Side-chain requirements of a minibinder against an Orchidvirus DUF1508 protein

The site on the Orchidvirus DUF1508 domain-containing protein posed a problem of mixed chemistry. Nonpolar side chains lay beside exposed backbone and charged residues, so a binder had to cover a greasy surface without depriving the neighbouring polar groups of partners. All structures and binding outcomes described here were computed predictions, and none was measured experimentally.

Target sequence: MVTVAVNDYVIVYKSELNNEWRWVRKAGNHLILSTSSEGYAKASHARRMAGRCNPGSPVMVDEKHFSRKT

Starting minibinder, 88 residues: HHLDLARMTDADIERIKTAGEINEFFNSLYDQLNDDEAAEVMREAFRAYMRAQREHPGASAVEAARIAMRRSRRRIRRALRRIRRRAQ

Backbone model:
């Protein structure tokens, strides 16, 4: 049974170690609670899996990846 | 054609009750946007979400996300219109 934590959220990011997209679930105080067991080739796939694995938590994408556009 | 930020109303946002609905909204939206558009949406939505959490520390993540959607929609809509005009 999945327990919905009120302020948990999920971040999708690109791992620089192997160039794969992954997700990490964080508590409201930003502590890491869990992470994906595998990486994904596409950000969209990581987002969908993050949502499926963490149904009670909104999913965000790391703004640093998108903020590099100049 | 299932999702258009320019046409999303406050009533549409108020109908979103679960994290799943929020996540499907953004999944569908990002699939329809090019890189520049997606970057703008992500920047505004994430910034608004973190602000909502700071201003409403008792709010659930879902409540904070809804607040963020309401607050960022106008800025996102303007930015998308500007980007799309330039791309013509």
């Amino acid at each position: 049974m999945v327990t919905v934590a009120v302020n948990d959220y999920v971040i999708v990011y690109k791992s620089e170690l192997n160039n794969e997209w992954r997700w990490v679930r964080k508590a409201g105080n930003h502590l890491i609670l869990s992470t994906s067991s595998e990486g994904y080739a596409k950000a969209s796939h990581a987002r969908r899996m993050a949502g499926r694995c963490n149904p009670g938590s909104p999913v965000m994408v790391d703004e640093k990846h998108f903020s590099r556009k100049t | 054609h299932h999702l258009d930020l320019a046409r999303m109303t406050d009533a549409d946002i108020e109908r979103i009750k679960t994290a799943g609905e929020i996540n499907e909204f953004f999944n569908s939206l990002y699939d329809q946007l090019n890189d520049d558009e997606a970057a703008e949406v992500m920047r505004e939505a994430f910034r608004a979400y973190m602000r909502a959490q700071r201003e409403h520390p008792g709010a659930s993540a879902v409540e904070a996300a809804r607040i963020a959607m309401r607050r960022s929609r106008r800025r996102i809509r303007r930015a998308l219109r500007r980007i799309r005009r330039r791309a013509q």

In the binder's second helix, Asn23 hydrogen-bonded to the backbone of target Ser57 and Val59, while Asp31 formed salt bridges with target Arg47 and Arg48. From the third helix, Phe46 and Tyr49 covered a patch around target Met60. Each step was made from, and compared with, the best design so far, called the parent.

Asn27Gly, in the second helix, ranked about level with the parent and was not kept. Asn27 had rested against target Arg48, whereas glycine only grazed target Arg47, and binder Met42 lost contact with target Phe66. These contacts apparently contributed little.

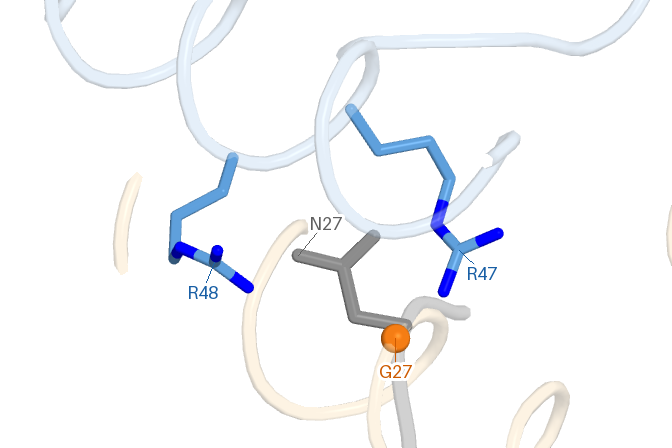
Asn27Gly beside target Arg47 and Arg48, with the old side chain in gray, the new residue in orange and target residues in blue. Dashes in these pictures mark polar contacts in a single prediction; some don't hold up in repeat predictions, and the text doesn't count them.

Asn23Glu with Asn27His ranked worse. The parent's asparagines had engaged the target backbone and target Arg48, respectively, but the variant could not be placed reliably. Glutamate cannot donate a hydrogen bond as an amide does, a plausible cause, although the mutations were not separated.

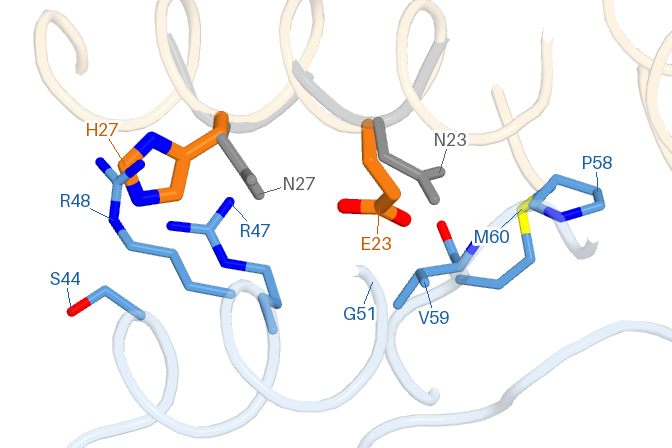
Asn23Glu and Asn27His laid onto the parent's pose, near target Arg47, Arg48, Pro58 and Val59.

The pair Asn23His and Phe46Arg was inferior by the score, and no dependable binding mode emerged. A ring replaced the backbone-binding amide, and a charge replaced the phenyl group that had covered target Ile11 and Met60. Either could have been responsible.

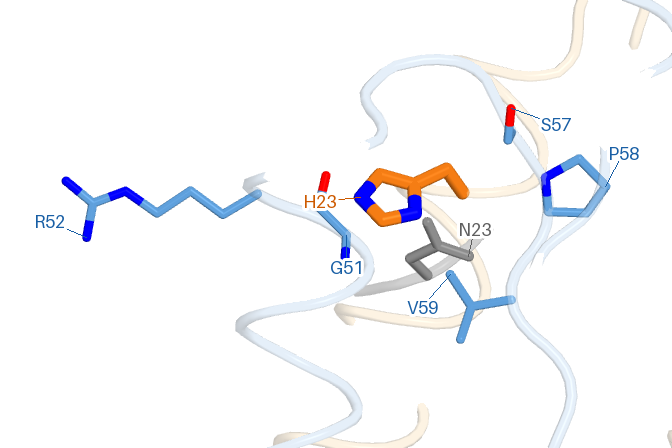
Asn23His with target Gly51, Arg52, Ser57, Pro58 and Val59.

Asn23Gln alone was expected to reduce affinity, and it left the binder's placement uncertain. Glutamine retains the amide but carries it one methylene farther out. The hydrogen bonds to target Ser57 and Val59 therefore seemed to depend on reach as well as chemistry, since backbone groups can move little to meet a partner.

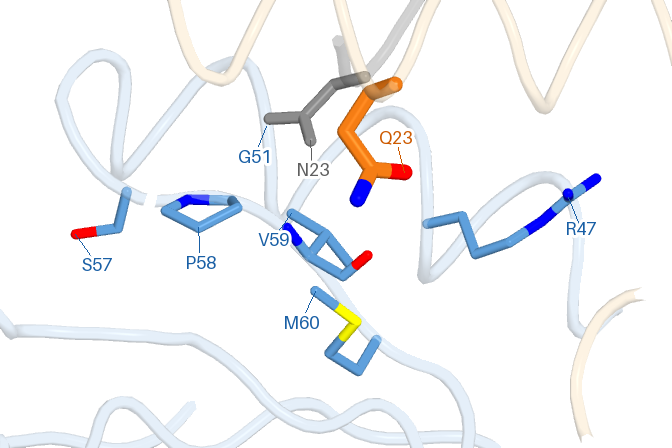
Asn23Gln superimposed on the parent's pose, beside target Ser57, Pro58 and Val59.

Glu44Ser with Ala59Arg ranked far better, and this variant became the parent. Binder position 44, in the third helix, had no persistent target contact before or after, and loop position 59 only brushed target Asn7 with either side chain. The contacts did not explain the gain, and neither mutation could be credited individually.

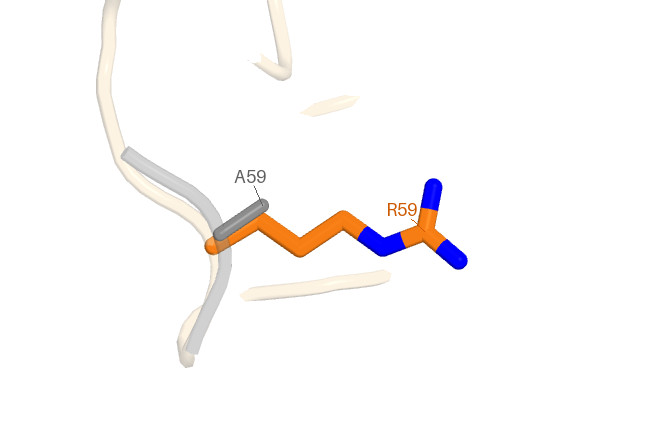
Ala59Arg in the binder loop, with no target residue near enough to be drawn.

With Asn23Val, the design ranked far worse and had no well-defined position on the target. Asparagine had both lain against target Pro58 and Val59 and bonded to the adjacent backbone. Valine is similar in size but branched and nonpolar, which suggested that filling the space could not substitute for hydrogen bonding.

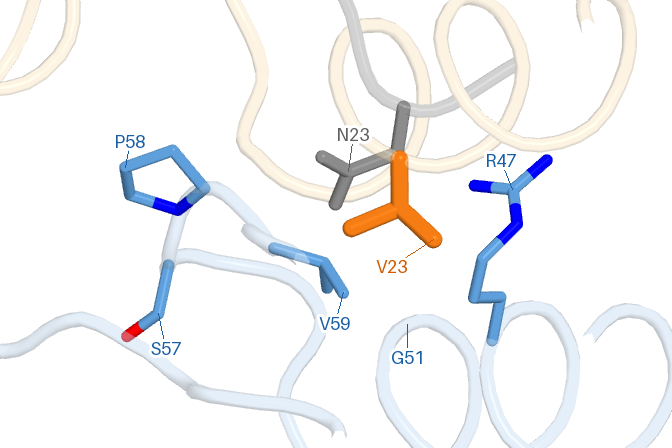
Asn23Val laid onto the parent's pose, with target Ser57, Pro58 and Val59.

Ala38Trp and Met50Lys, both in the third helix, were together inferior by the score. Tryptophan reached target Arg47 and Val61, where alanine had made no lasting contact, and lysine exchanged methionine's packing against target Tyr9 for a salt bridge to target Glu63. An exposed ion pair may have repaid the lost nonpolar contact poorly, or the bulky indole may have fitted badly.

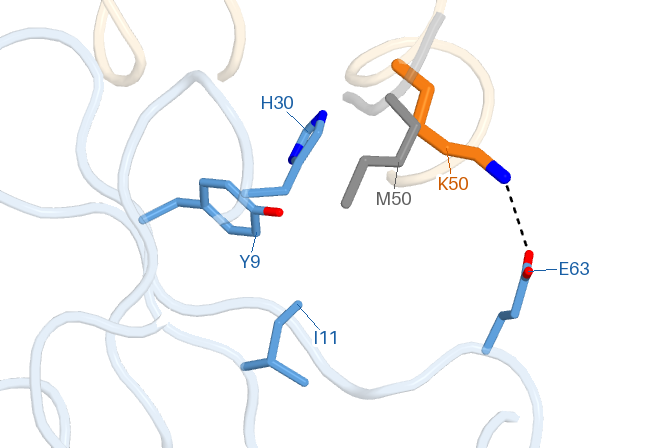
Met50Lys among target Tyr9, Ile11, His30 and Glu63.

A large reduction in affinity was expected from Ala19Phe with Phe46Leu. In the parent, Ala19 sat against target Gly56 and Ser57, and Phe46 against target Ile11, Met60 and Glu63; the variant gave no trustworthy complex. Crowding at the first position and underfilling at the second were both possible causes.

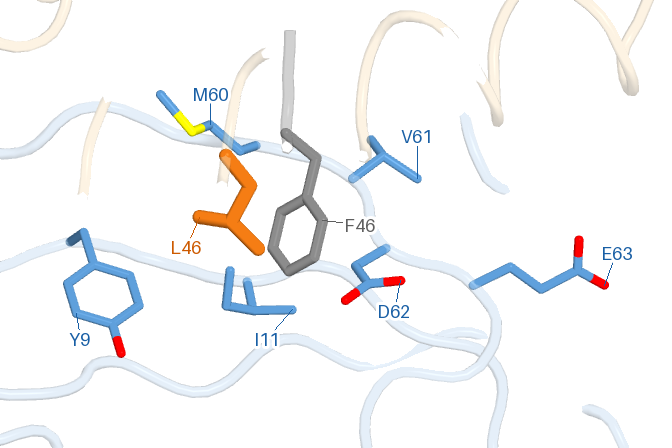
Phe46Leu with target Tyr9, Ile11, Met60 and Glu63.

Tyr49Phe ranked better and was carried forward. Tyrosine in this parent had touched target Tyr9 and Met60. Phenylalanine kept both and added target Pro58, while binder Gln53 came into contact with target Tyr9. Removing the hydroxyl probably let the ring settle into this largely nonpolar patch without the cost of burying a polar group.

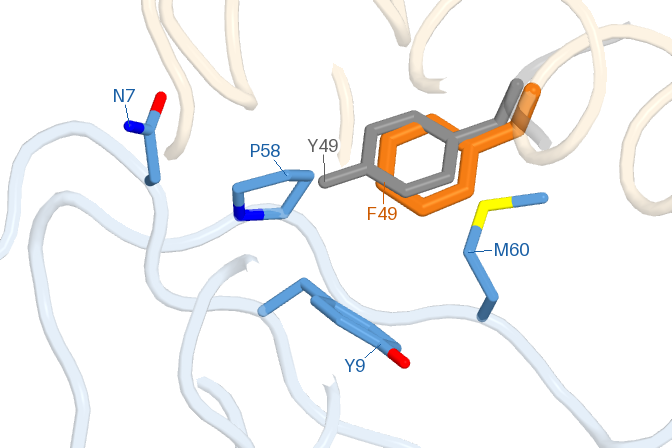
Tyr49Phe beside target Asn7, Tyr9, Pro58 and Met60.

Tyr30Gln, in the second helix, left the ranking essentially unchanged, and the parent was retained. The ring had lain against target Arg47, Val61 and Phe66, whereas glutamine met target Ser44. The salt bridge from binder Asp36 to target Arg68 also disappeared, as did the hydrogen bond from binder Arg43 to the backbone of target Phe66. This flank thus appeared tolerant of change.

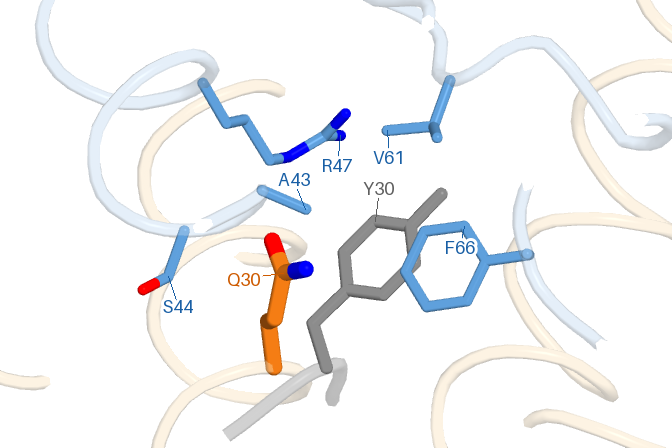
Tyr30Gln with target Ser44, Arg47, Val61 and Phe66.

Asn23Asp, combined with the reversion Phe49Tyr, was far inferior by the score. Aspartate still touched target Val59 but made no backbone hydrogen bonds, and both mutated positions lost target Pro58, amid other contact shifts. Tyrosine had already ranked below phenylalanine and probably explained part of the decline. The rest may have come from setting a carboxylate, with no hydrogen to donate, against the target backbone.

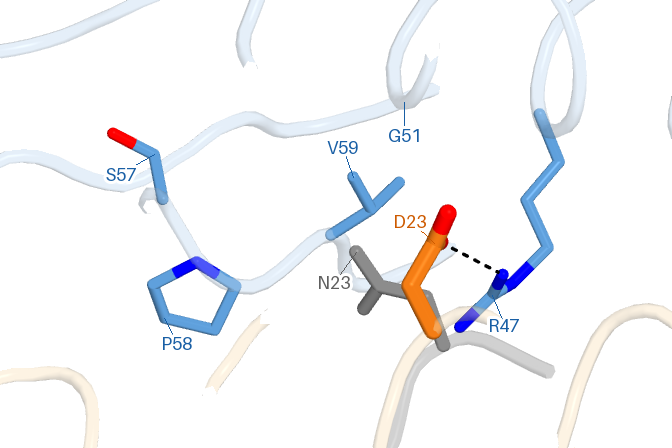
Asn23Asp near target Ser57, Pro58 and Val59.

Arg47Glu, in the binder's third helix, was expected to leave affinity about the same and was not adopted. A salt bridge with target Glu63 gave way to neighbouring negative charges, and binder Tyr30, Asp36 and Arg43 lost contacts. That even a charge reversal was tolerated suggested a pairing well screened by water.

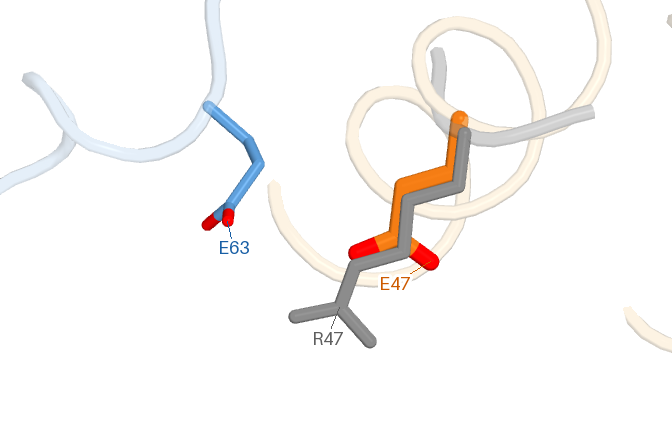
Binder mutation Arg47Glu opposite target Glu63.

Asn27Ser ranked neither better nor worse, so the parent stood. Serine preserved the hydrogen bond that Asn27 made to target Arg47 in this parent, but target Arg48 lost both its packing with this position and its salt bridge with binder Asp31. As with glycine, a smaller residue seemed adequate here.

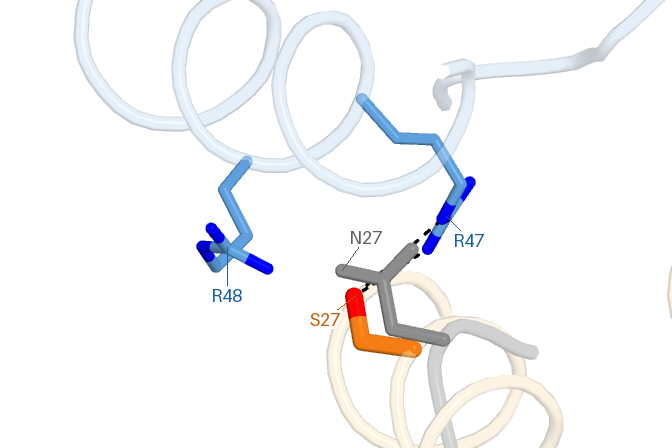
Asn27Ser next to target Arg47 and Arg48.

Met42Gln and Gln53Ile, in the third helix, were jointly expected to enhance affinity, and both passed into the new parent. Gln42 kept methionine's contact with target Phe66 and added target Val61. Ile53 kept target Tyr9 and added target His30, while binder Tyr30 and Asp36 lost contacts. This step alone could not show which mutation helped.

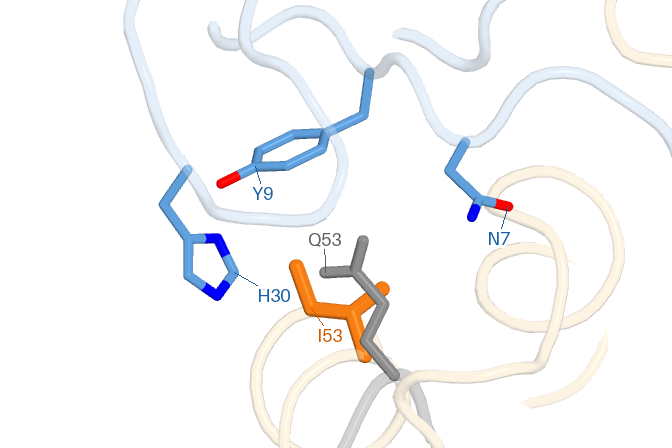
Gln53Ile with target Asn7, Tyr9 and His30.

The reversion Ile53Gln was superior by the score and was kept. Glutamine touched target Tyr9 but not His30, and binder Ala19 and Phe46 lost target Pro58 and Val61, respectively, so the contacts offered no explanation; a polar residue may simply have suited a partly exposed position. Because only Met42Gln now remained from the preceding step, that earlier gain could be assigned to it.

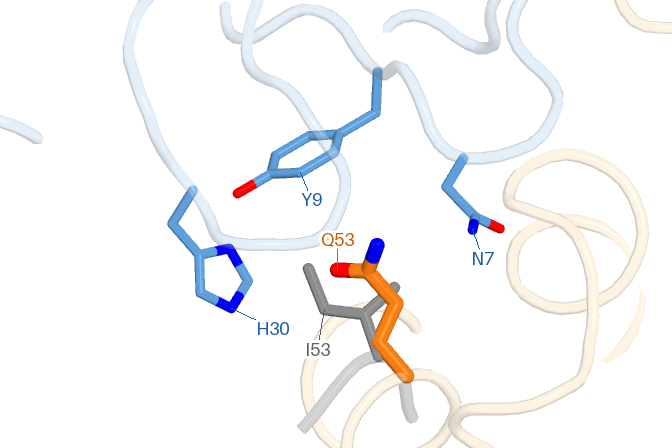
Ile53Gln with target Asn7, Tyr9 and His30.

Phe49Val ranked worse and was set aside. Where the ring had spanned target Tyr9, Pro58 and Met60, valine reached only Met60. Binder Gln53 also lost target Tyr9, although binder Met50 gained target Met60. Nonpolar character apparently did not suffice without the breadth of the ring.

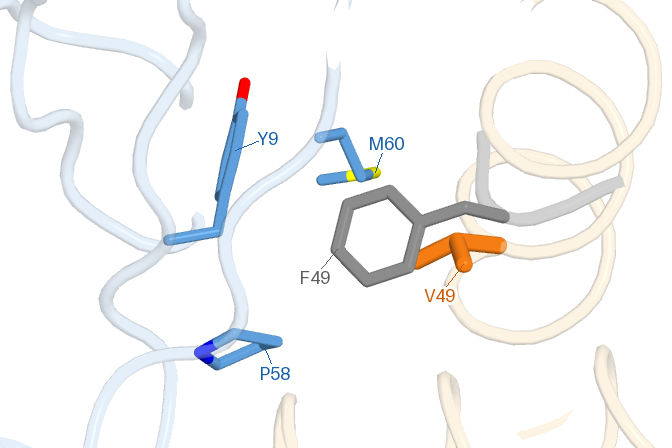
Phe49Val against target Tyr9, Pro58 and Met60.

The best design overall was the one produced by the Ile53Gln reversion. It differed from the start by Met42Gln, Glu44Ser, Tyr49Phe and Ala59Arg, ranked far better, and had a confidently predicted interface.

Final sequence: HHLDLARMTDADIERIKTAGEINEFFNSLYDQLNDDEAAEVQRSAFRAFMRAQREHPGRSAVEAARIAMRRSRRRIRRALRRIRRRAQ

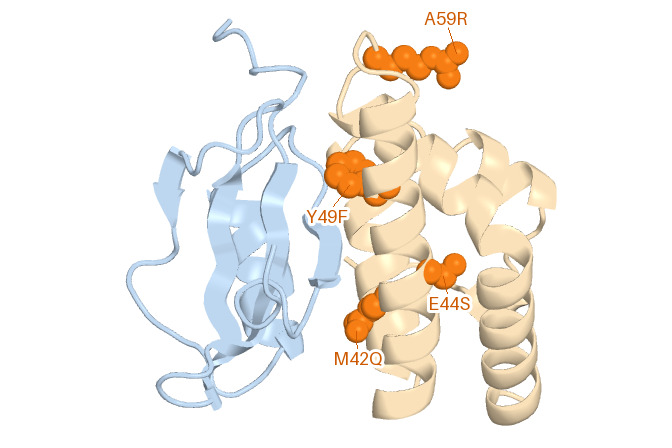
The final complex, with the target in pale blue, the binder in pale orange and side chains differing from the start as orange spheres.

Taken together, the predictions favored asparagine at binder position 23, with its short amide bonded to the backbone of target Ser57 and Val59, and phenylalanine at position 49, spread across target Tyr9, Pro58 and Met60. They preferred glutamine to methionine at binder position 42, beside target Val61, and to isoleucine at position 53, beside target Tyr9. Binder Ser44 and Arg59 were strongly favored as a pair, for reasons not evident at the interface.

Keeping binder Ala19 and Ala38 small, Phe46 aromatic and Met50 nonpolar was consistent with the rankings, though supported only by paired mutations. Binder positions 27, 30 and 47 tolerated the single substitutions tried. What the predictions most clearly disfavored was lengthening or removing the amide at position 23, and either adding a hydroxyl to the ring at position 49 or shrinking it to valine.